The target is a polymerase beta nucleotidyltransferase domain-containing protein from the Bacteroidota/Chlorobiota group, or possibly one domain of it.

Target sequence: MTKRKSEILSAITERLVKQFSPSKIYLFGSYAWGIPTKESDIDILILLSESIEPKARRAATAYKALRDFTDFPIDILVRTSEEFVPYSKVAATLHYKIANQGIVLYEE

The binder is a 122-residue nanobody that starts as: QVQLVESGGGSVQPGESLRLSCQASGRISPFNNMAWYRQAPGKQRELVARIFALNITMYGDSAWGRFTISRDNTRNTVYLQMTSLNVEDTAVYYCNGRENPADPDRPNKQYWGRGTQVTVSS

In silico complex, binder last:
């Protein structure tokens, strides 16, 4: 992880924290458990304790909040604990892999 | 099991700098989530700075632009570089560490140091 990329991730994280007040933010994908290339997505999961909005609207809000970050492709998932925790126990799912091999970028 | 030991506090004049250190005993890299908090007399403890995995940093409002958190994983040490100190920075500064597990069901125990006094007086 380069110093410039760490600074950009800090700025992204701060903005997402302000937008969502999340319980956690995870990094997943190649930056967490693989070999990233210059073209690799930065994969982020935002964990909320609760939400009254559907998943698609939460994701749209996140992408809108980050639209001026153009240096890297960013993939964003926004999940509540009820949506994440049960599937984090199911082997061969993405949520399981995040809960076992993900990197926690932020915790409240 | 794990102890956090702060050092580097002391008395300084306004405008001067100090560097605080917090060394974690036990494991080589025990915490992905380290923080400095402070508590001034008569005030609640407040966040000064946090550092997470991949050196993601966040700052409290009072510290932004003046203080820098960093870490040296080879020494299990987190630093707080404080510059442009003023009398309002007088407080006990506490080191905080958390394992920060990815598993949401795993408890994330907090560990606190005993604190180090910083006094800024004209």
């Amino acid at each position: 992880m380069t110093k410039r990329k760490s600074e950009i991730l800090s700025a992204i994280t701060e903005r997402l924290v302000k937008q969502f007040s999340p319980s956690k933010i995870y990094l997943f994908g190649s930056y967490a458990w693989g070999i990233p290339t210059k073209e690799s997505d930065i994969d982020i999961l935002i964990l909320l304790s609760e939400s009254i909005e559907p998943k698609a609207r939460r994701a749209a809000t996140a992408y809108k909040a980050l639209r001026d970050f153009t240096d890297f492709p960013i993939d964003i998932l926004v999940r509540t604990s009820e949506e994440f925790v049960p599937y984090s126990k199911v082997a061969a799912t993405l949520h399981y892999k995040i809960a076992n091999q993900g990197i926690v970028l932020y915790e409240e | 099991q794990v102890q956090l030991v702060e050092s580097g506090g002391g008395s300084v004049q306004p405008g001067e700098s100090l560097r605080l250190s917090c060394q974690a005993s036990g494991r080589i890299s025990p915490f992905n989530n380290m923080a400095w908090y402070r508590q001034a007399p008569g005030k609640q403890r407040e966040l000064v700075a946090r550092i997470f995995a991949l050196n993601i940093t966040m700052y409290g409002d009072s510290a932004w632009g003046r203080f820098t958190i960093s870490r040296d994983n080879t020494r299990n040490t987190v630093y707080l570089q404080m510059t442009s100190l003023n009398v309002e920075d007088t407080a006990v500064y506490y080191c905080n560490g958390r394992e920060n597990p990815a598993d949401p069901d795993r408890p994330n125990k907090q560990y606190w140091g005993r604190g180090t006094q910083v006094t800024v007086s004209s």

Numbering is sequential along each chain. The target site spans helices (including S6 to V17, F84 to K89 and A99) and strands (including K24, Y26 and I103 to E107). All structures and outcomes here are computed, with no binding measurements behind them.

## Round 1: positions 100 and 103

What do N100→I and D103→S do in the binder's CDR3?

Prediction: The modelled interaction gets much weaker. Binder N100 hydrogen-bonds to the backbone of target V104, and D103 forms a salt bridge with target K89. Isoleucine lacks the amide and serine the charge, so either loss could matter. The starting design remains the running best.

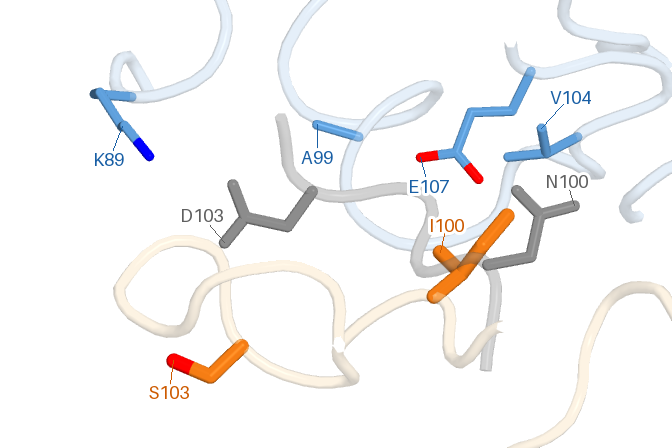
N100→I and D103→S overlaid on the earlier pose, with old side chains gray, new ones orange, and target K89, A99, V104 and E107 blue. Dashes in these pictures mark polar contacts in a single prediction; a bond that most other predictions lack is treated as absent in the text.

## Round 2: positions 33, 52 and 100

How does the binder fare with N33→D, F52→Y and N100→F, one in each CDR?

Prediction: It is far less likely to bind, by the model. Binder N33 hydrogen-bonds to target E107, F52 rests against L105 to E107, and N100 meets V104. Aspartate might repel E107, but the variant has no reliable placement to show which replacement is responsible.

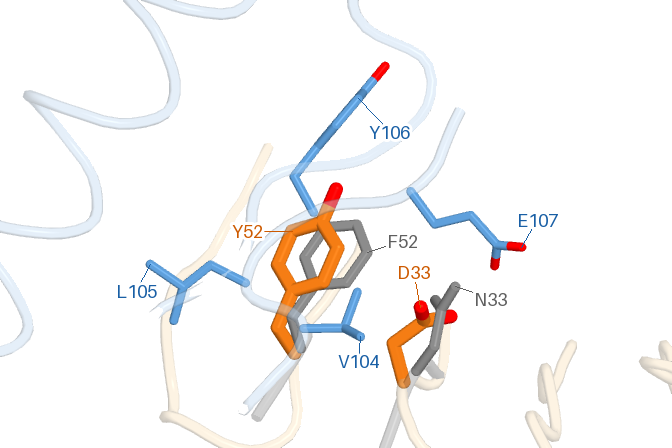
F52→Y and N33→D overlaid on the earlier pose, beside target V104 to E107.

## Round 3: positions 50, 56 and 105

What follows from R50→K, I56→D and D105→E?

Prediction: The combination is computed to be strongly unfavorable. Binder I56 lies against target L9, S10 and T13, where burying a charge is probably costly. The other replacements keep their charge but alter reach, which could disturb R50's bond to the target E107 backbone and D105's salt bridge with target K89.

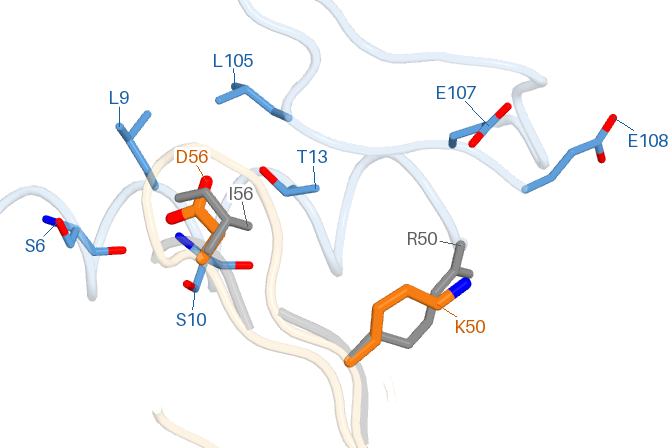
I56→D and R50→K overlaid on the earlier pose, near target L9, S10, T13 and E107.

## Round 4: position 108

What does N108→Y do alone?

Prediction: Predicted affinity is much lower. Binder N108, in CDR3, hydrogen-bonds to target E107. Tyrosine can also donate a hydrogen bond, but its bulky ring may not fit here.

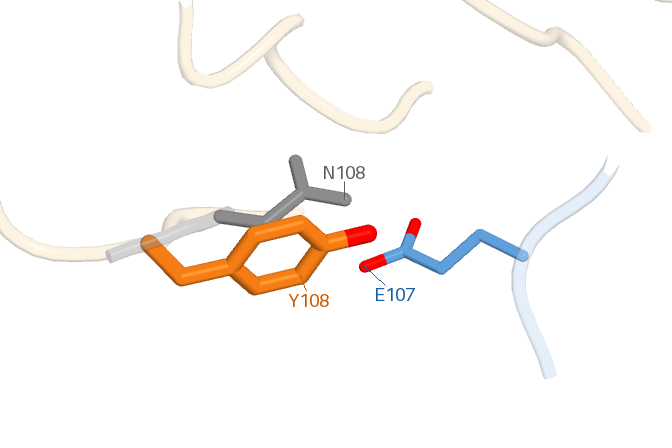
N108→Y overlaid on the earlier pose, beside target E107.

## Round 5: positions 56, 58 and 100

How do the nonpolar replacements I56→V, M58→I and N100→F fare?

Prediction: Binding is much less likely, by the model. Binder I56 and M58 cover the target's first helix, with M58 touching E14, V17 and also Y106. Branched isoleucine may fit less well than flexible methionine, and phenylalanine has no polar group for the target backbone, but their effects are not separated.

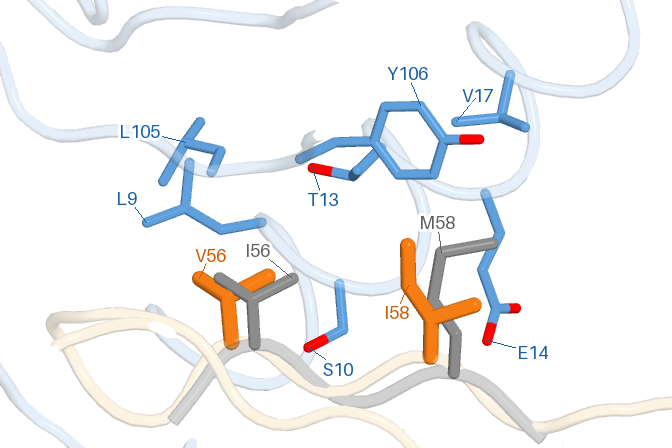
I56→V and M58→I with target L9, T13, E14, V17 and Y106.

## Round 6: position 105

What happens with D105→W in CDR3?

Prediction: The modelled interaction gets far weaker. Binder D105 pairs with the positive charge of target K89. Tryptophan removes that pairing and adds a large ring system, which may crowd the target helix.

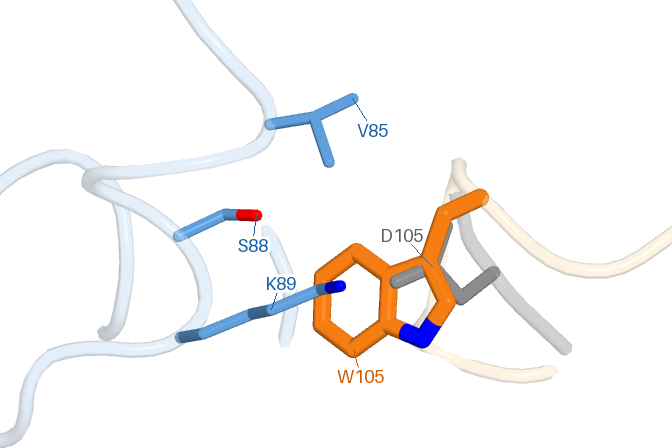
D105→W with target V85, S88 and K89.

## Round 7: position 57

Does T57→N in CDR2 make a difference?

Prediction: Yes, it is computed to be highly unfavorable. Binder T57 hydrogen-bonds to target S10 through its backbone, as asparagine could too, so the contact does not explain the result.

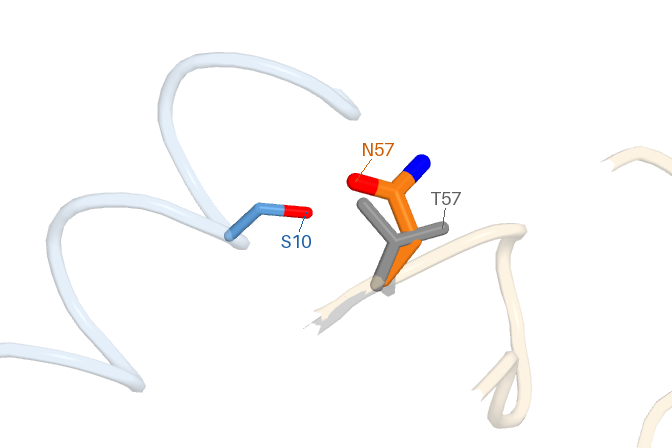
T57→N with target S10.

## Round 8: position 101

How does the design respond to P101→D?

Prediction: Its predicted affinity is far lower. The backbone of binder P101 hydrogen-bonds to target K24. Aspartate adds charge and flexibility to CDR3, but without a dependable model of the complex the cause stays open.

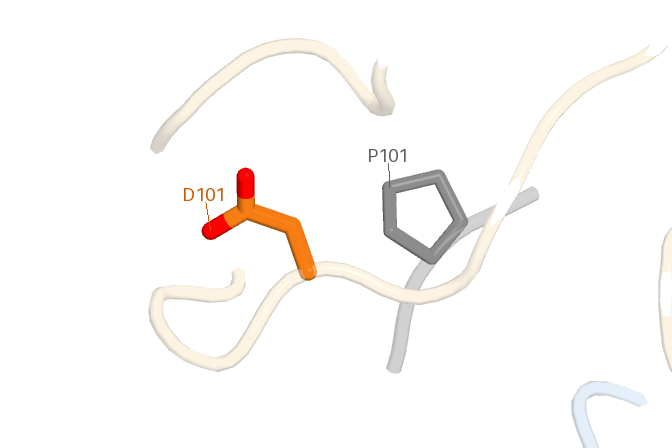
P101→D, with no target residue close enough to be drawn.

## Round 9: positions 56, 104 and 108

What comes of combining I56→T, P104→R and N108→Y?

Prediction: The design is much less likely to bind, by the model. Threonine adds polarity beside target L9, and arginine brings charge where binder P104 meets nonpolar target F84 and V85. N108→Y is already harmful alone, so the cost of the other two is unknown.

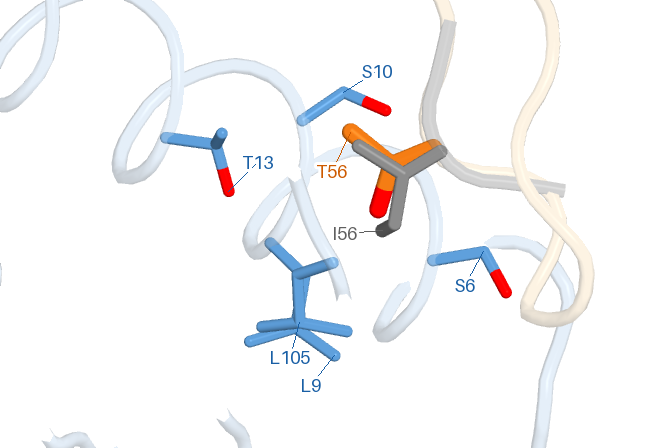
I56→T overlaid on the earlier pose, near target L9, S10, T13 and L105.

## Round 10: position 52

What is the effect of F52→V in CDR2?

Prediction: The modelled interaction gets weaker. The ring spans target L105, Y106 and E107, whereas valine reaches only L105. Binder N33 and R50 lose their hydrogen bonds to E107, and I56 leaves target T13. A new bond from the binder Y59 backbone to target E14 apparently fails to compensate. The starting design is still the running best.

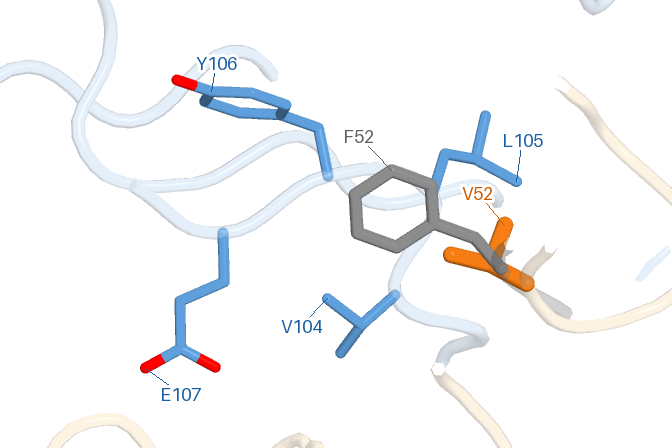
F52→V with target V104, L105, Y106 and E107.

## Round 11: position 33

What does N33→T do in CDR1?

Prediction: Predicted affinity is higher, and this becomes the running best. Threonine gives up asparagine's hydrogen bond to target E107 and makes no lasting contact of its own. Binder N100 also loses its bond to the V104 backbone. However, binder F31, I56 and N100 now touch target I103, L105 and E107, respectively, suggesting that closer packing outweighs the lost bonds.

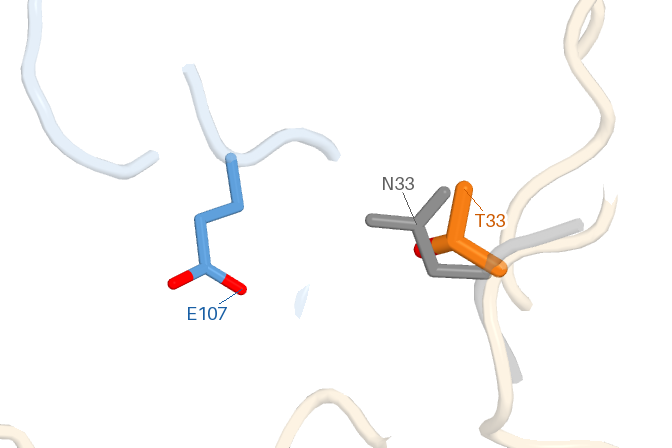
N33→T with target E107.

## Round 12: positions 100, 101 and 105

How do N100→R, P101→S and D105→S work together in CDR3?

Prediction: They are computed to be favorable, and all three carry forward. Binder R100 stays against target V104 and hydrogen-bonds to the backbones of A99 and G102, a role suited to its length and multiple donors. S101 only grazes target K24 and A99, without proline's backbone bond. S105 trades the salt bridge with target K89 for a hydrogen bond and touches V85, while binder D103 pairs with K89.

Elsewhere, binder N32 gains a bond to target E107 and A102 meets target N100. Binder F31, T57 and A102 lose contacts with target I103, S10 and Y26, respectively. No single replacement can take the credit.

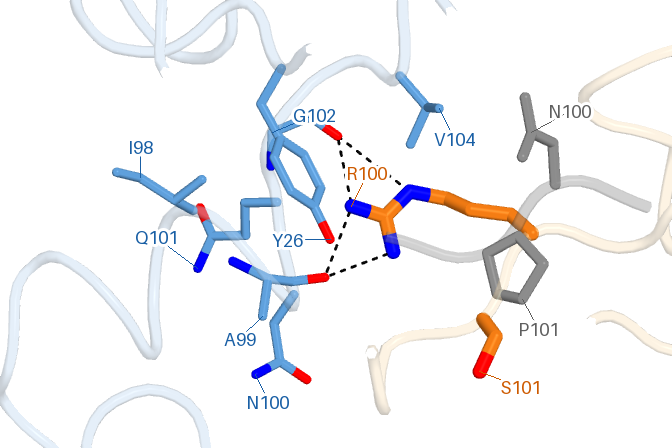
N100→R and P101→S with target Y26, A99, G102 and V104.

## Round 13: position 102

What changes with A102→P in CDR3?

Prediction: The variant is less likely to bind, by the model, so alanine stays. Both side chains touch target N100, and binder R100 even gains contacts with that residue. The contacts do not account for the decline, though proline might strain the loop.

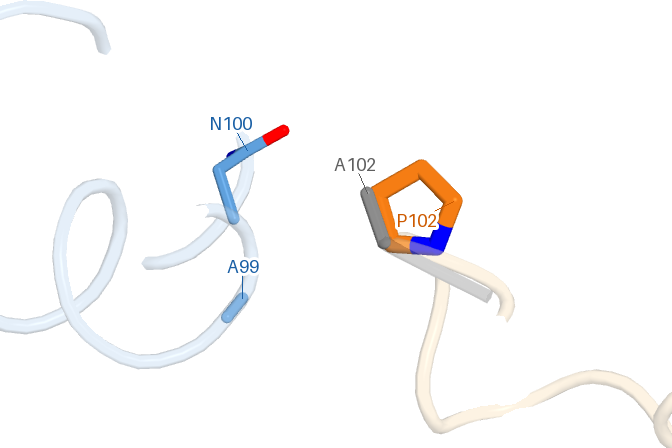
A102→P with target A99 and N100.

## Round 14: positions 54 and 98

What about the aromatic replacements L54→Y and R98→F?

Prediction: Predicted affinity is much lower, and neither is kept. Binder L54 nestles against target I103 and L105, where tyrosine may be too large. Binder R98 hydrogen-bonds to the target E108 backbone, which a phenylalanine side chain cannot do. Either could be responsible.

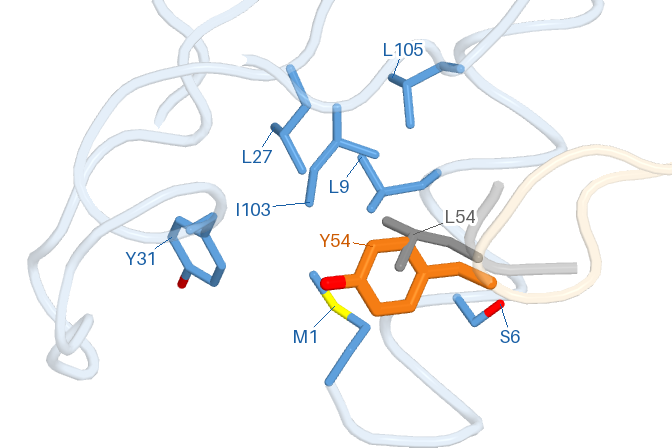
L54→Y overlaid on the earlier pose, near target M1, S6, I103 and L105.

## Round 15: position 52

How does the running best take F52→A?

Prediction: The modelled interaction gets stronger, and alanine is kept. It only brushes target V104 and L105, giving up the ring's broad contact. Meanwhile, binder N32 bonds to the target V104 backbone, R50 settles against Y106, and T57 regains its bond to S10.

Removing the ring may let these neighbors approach. Valine's opposite result could reflect its branched shape, or the different CDR1 and CDR3 around it in round 10.

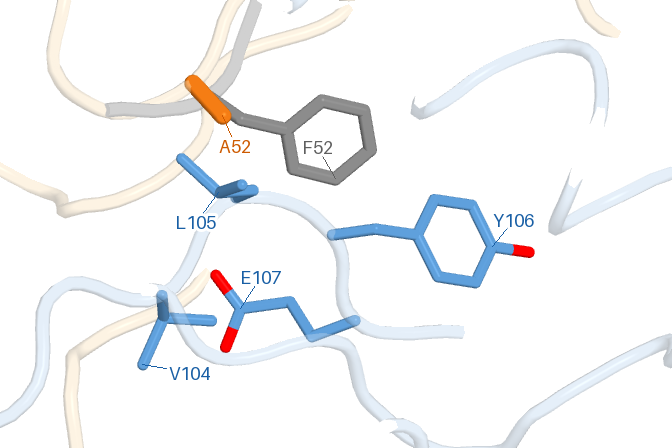
F52→A with target V104, L105, Y106 and E107.

## Round 16: positions 56 and 108

What results from I56→V with N108→G?

Prediction: The design is more likely to bind, by the model, and becomes the running best. Binder V56 keeps target L9, S10 and T13 but no longer reaches L105. G108 bonds to target E107 through its backbone, replacing asparagine's bonds to K24 and E107. Binder P104 gains contact with target A99, while A102 leaves target N100, and N32 and T33 lose the bonds to E107 they have in the preceding design.

Glycine may let CDR3 settle differently, but neither replacement is tested alone.

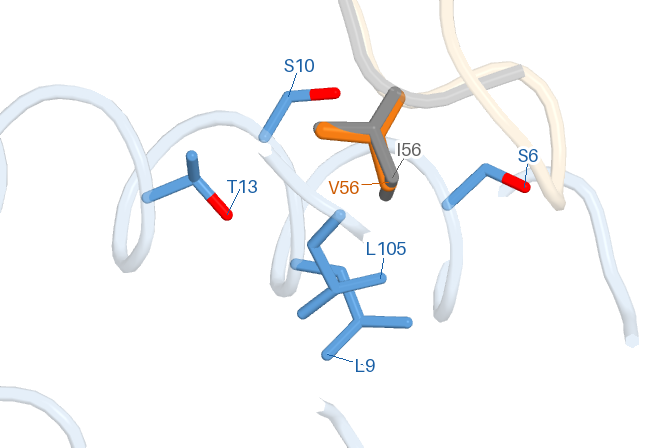
I56→V with target L9, S10, T13 and L105.

## The overall best

The round 16 design is the best overall, with a much stronger modelled interaction than the start and a confidently predicted interface. It carries N33→T, F52→A, I56→V, N100→R, P101→S, D105→S and N108→G.

Final sequence: QVQLVESGGGSVQPGESLRLSCQASGRISPFNTMAWYRQAPGKQRELVARIAALNVTMYGDSAWGRFTISRDNTRNTVYLQMTSLNVEDTAVYYCNGRERSADPSRPGKQYWGRGTQVTVSS

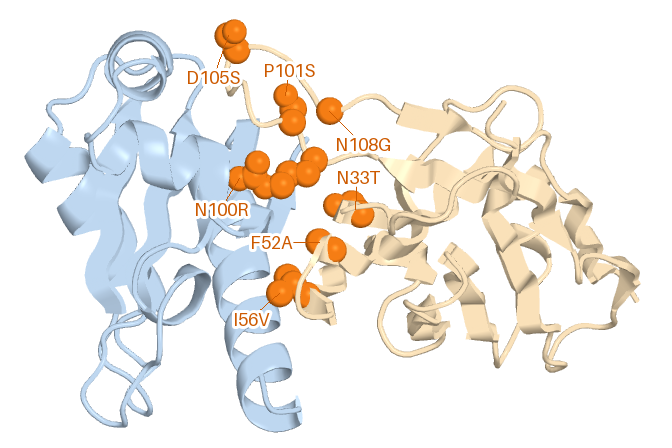
The whole final complex, with the target pale blue, the binder pale orange, and side chains that differ from the start as orange spheres.

## What does this target want from a binder?

The predictions favor moderately sized nonpolar side chains in CDR2: L54 against target M1 and I103, valine or isoleucine at 56 against L9, S10 and T13, and M58 against E14, V17 and Y106. Binder T57 stays, its backbone bonded to target S10.

They also favor a design with arginines at 50, 98 and 100 that donate hydrogen bonds to the target backbone, with R98 also pairing with target E107. Binder D103 supplies a negative charge for target K89, and P104 a nonpolar ring for F84, V85, S88 and A99. Small residues at binder 33, 52, 105 and 108 may give these contacts room, though 105 and 108 improve only in combinations.

The single replacements to avoid, by the model, are bulky aromatics at 105 and 108, T57→N, P101→D, A102→P and, in the starting design, F52→V. Polar residues at 56, nonpolar ones at 100 and aromatics at 54 or 98 are also suspect, but that evidence comes only from combined replacements.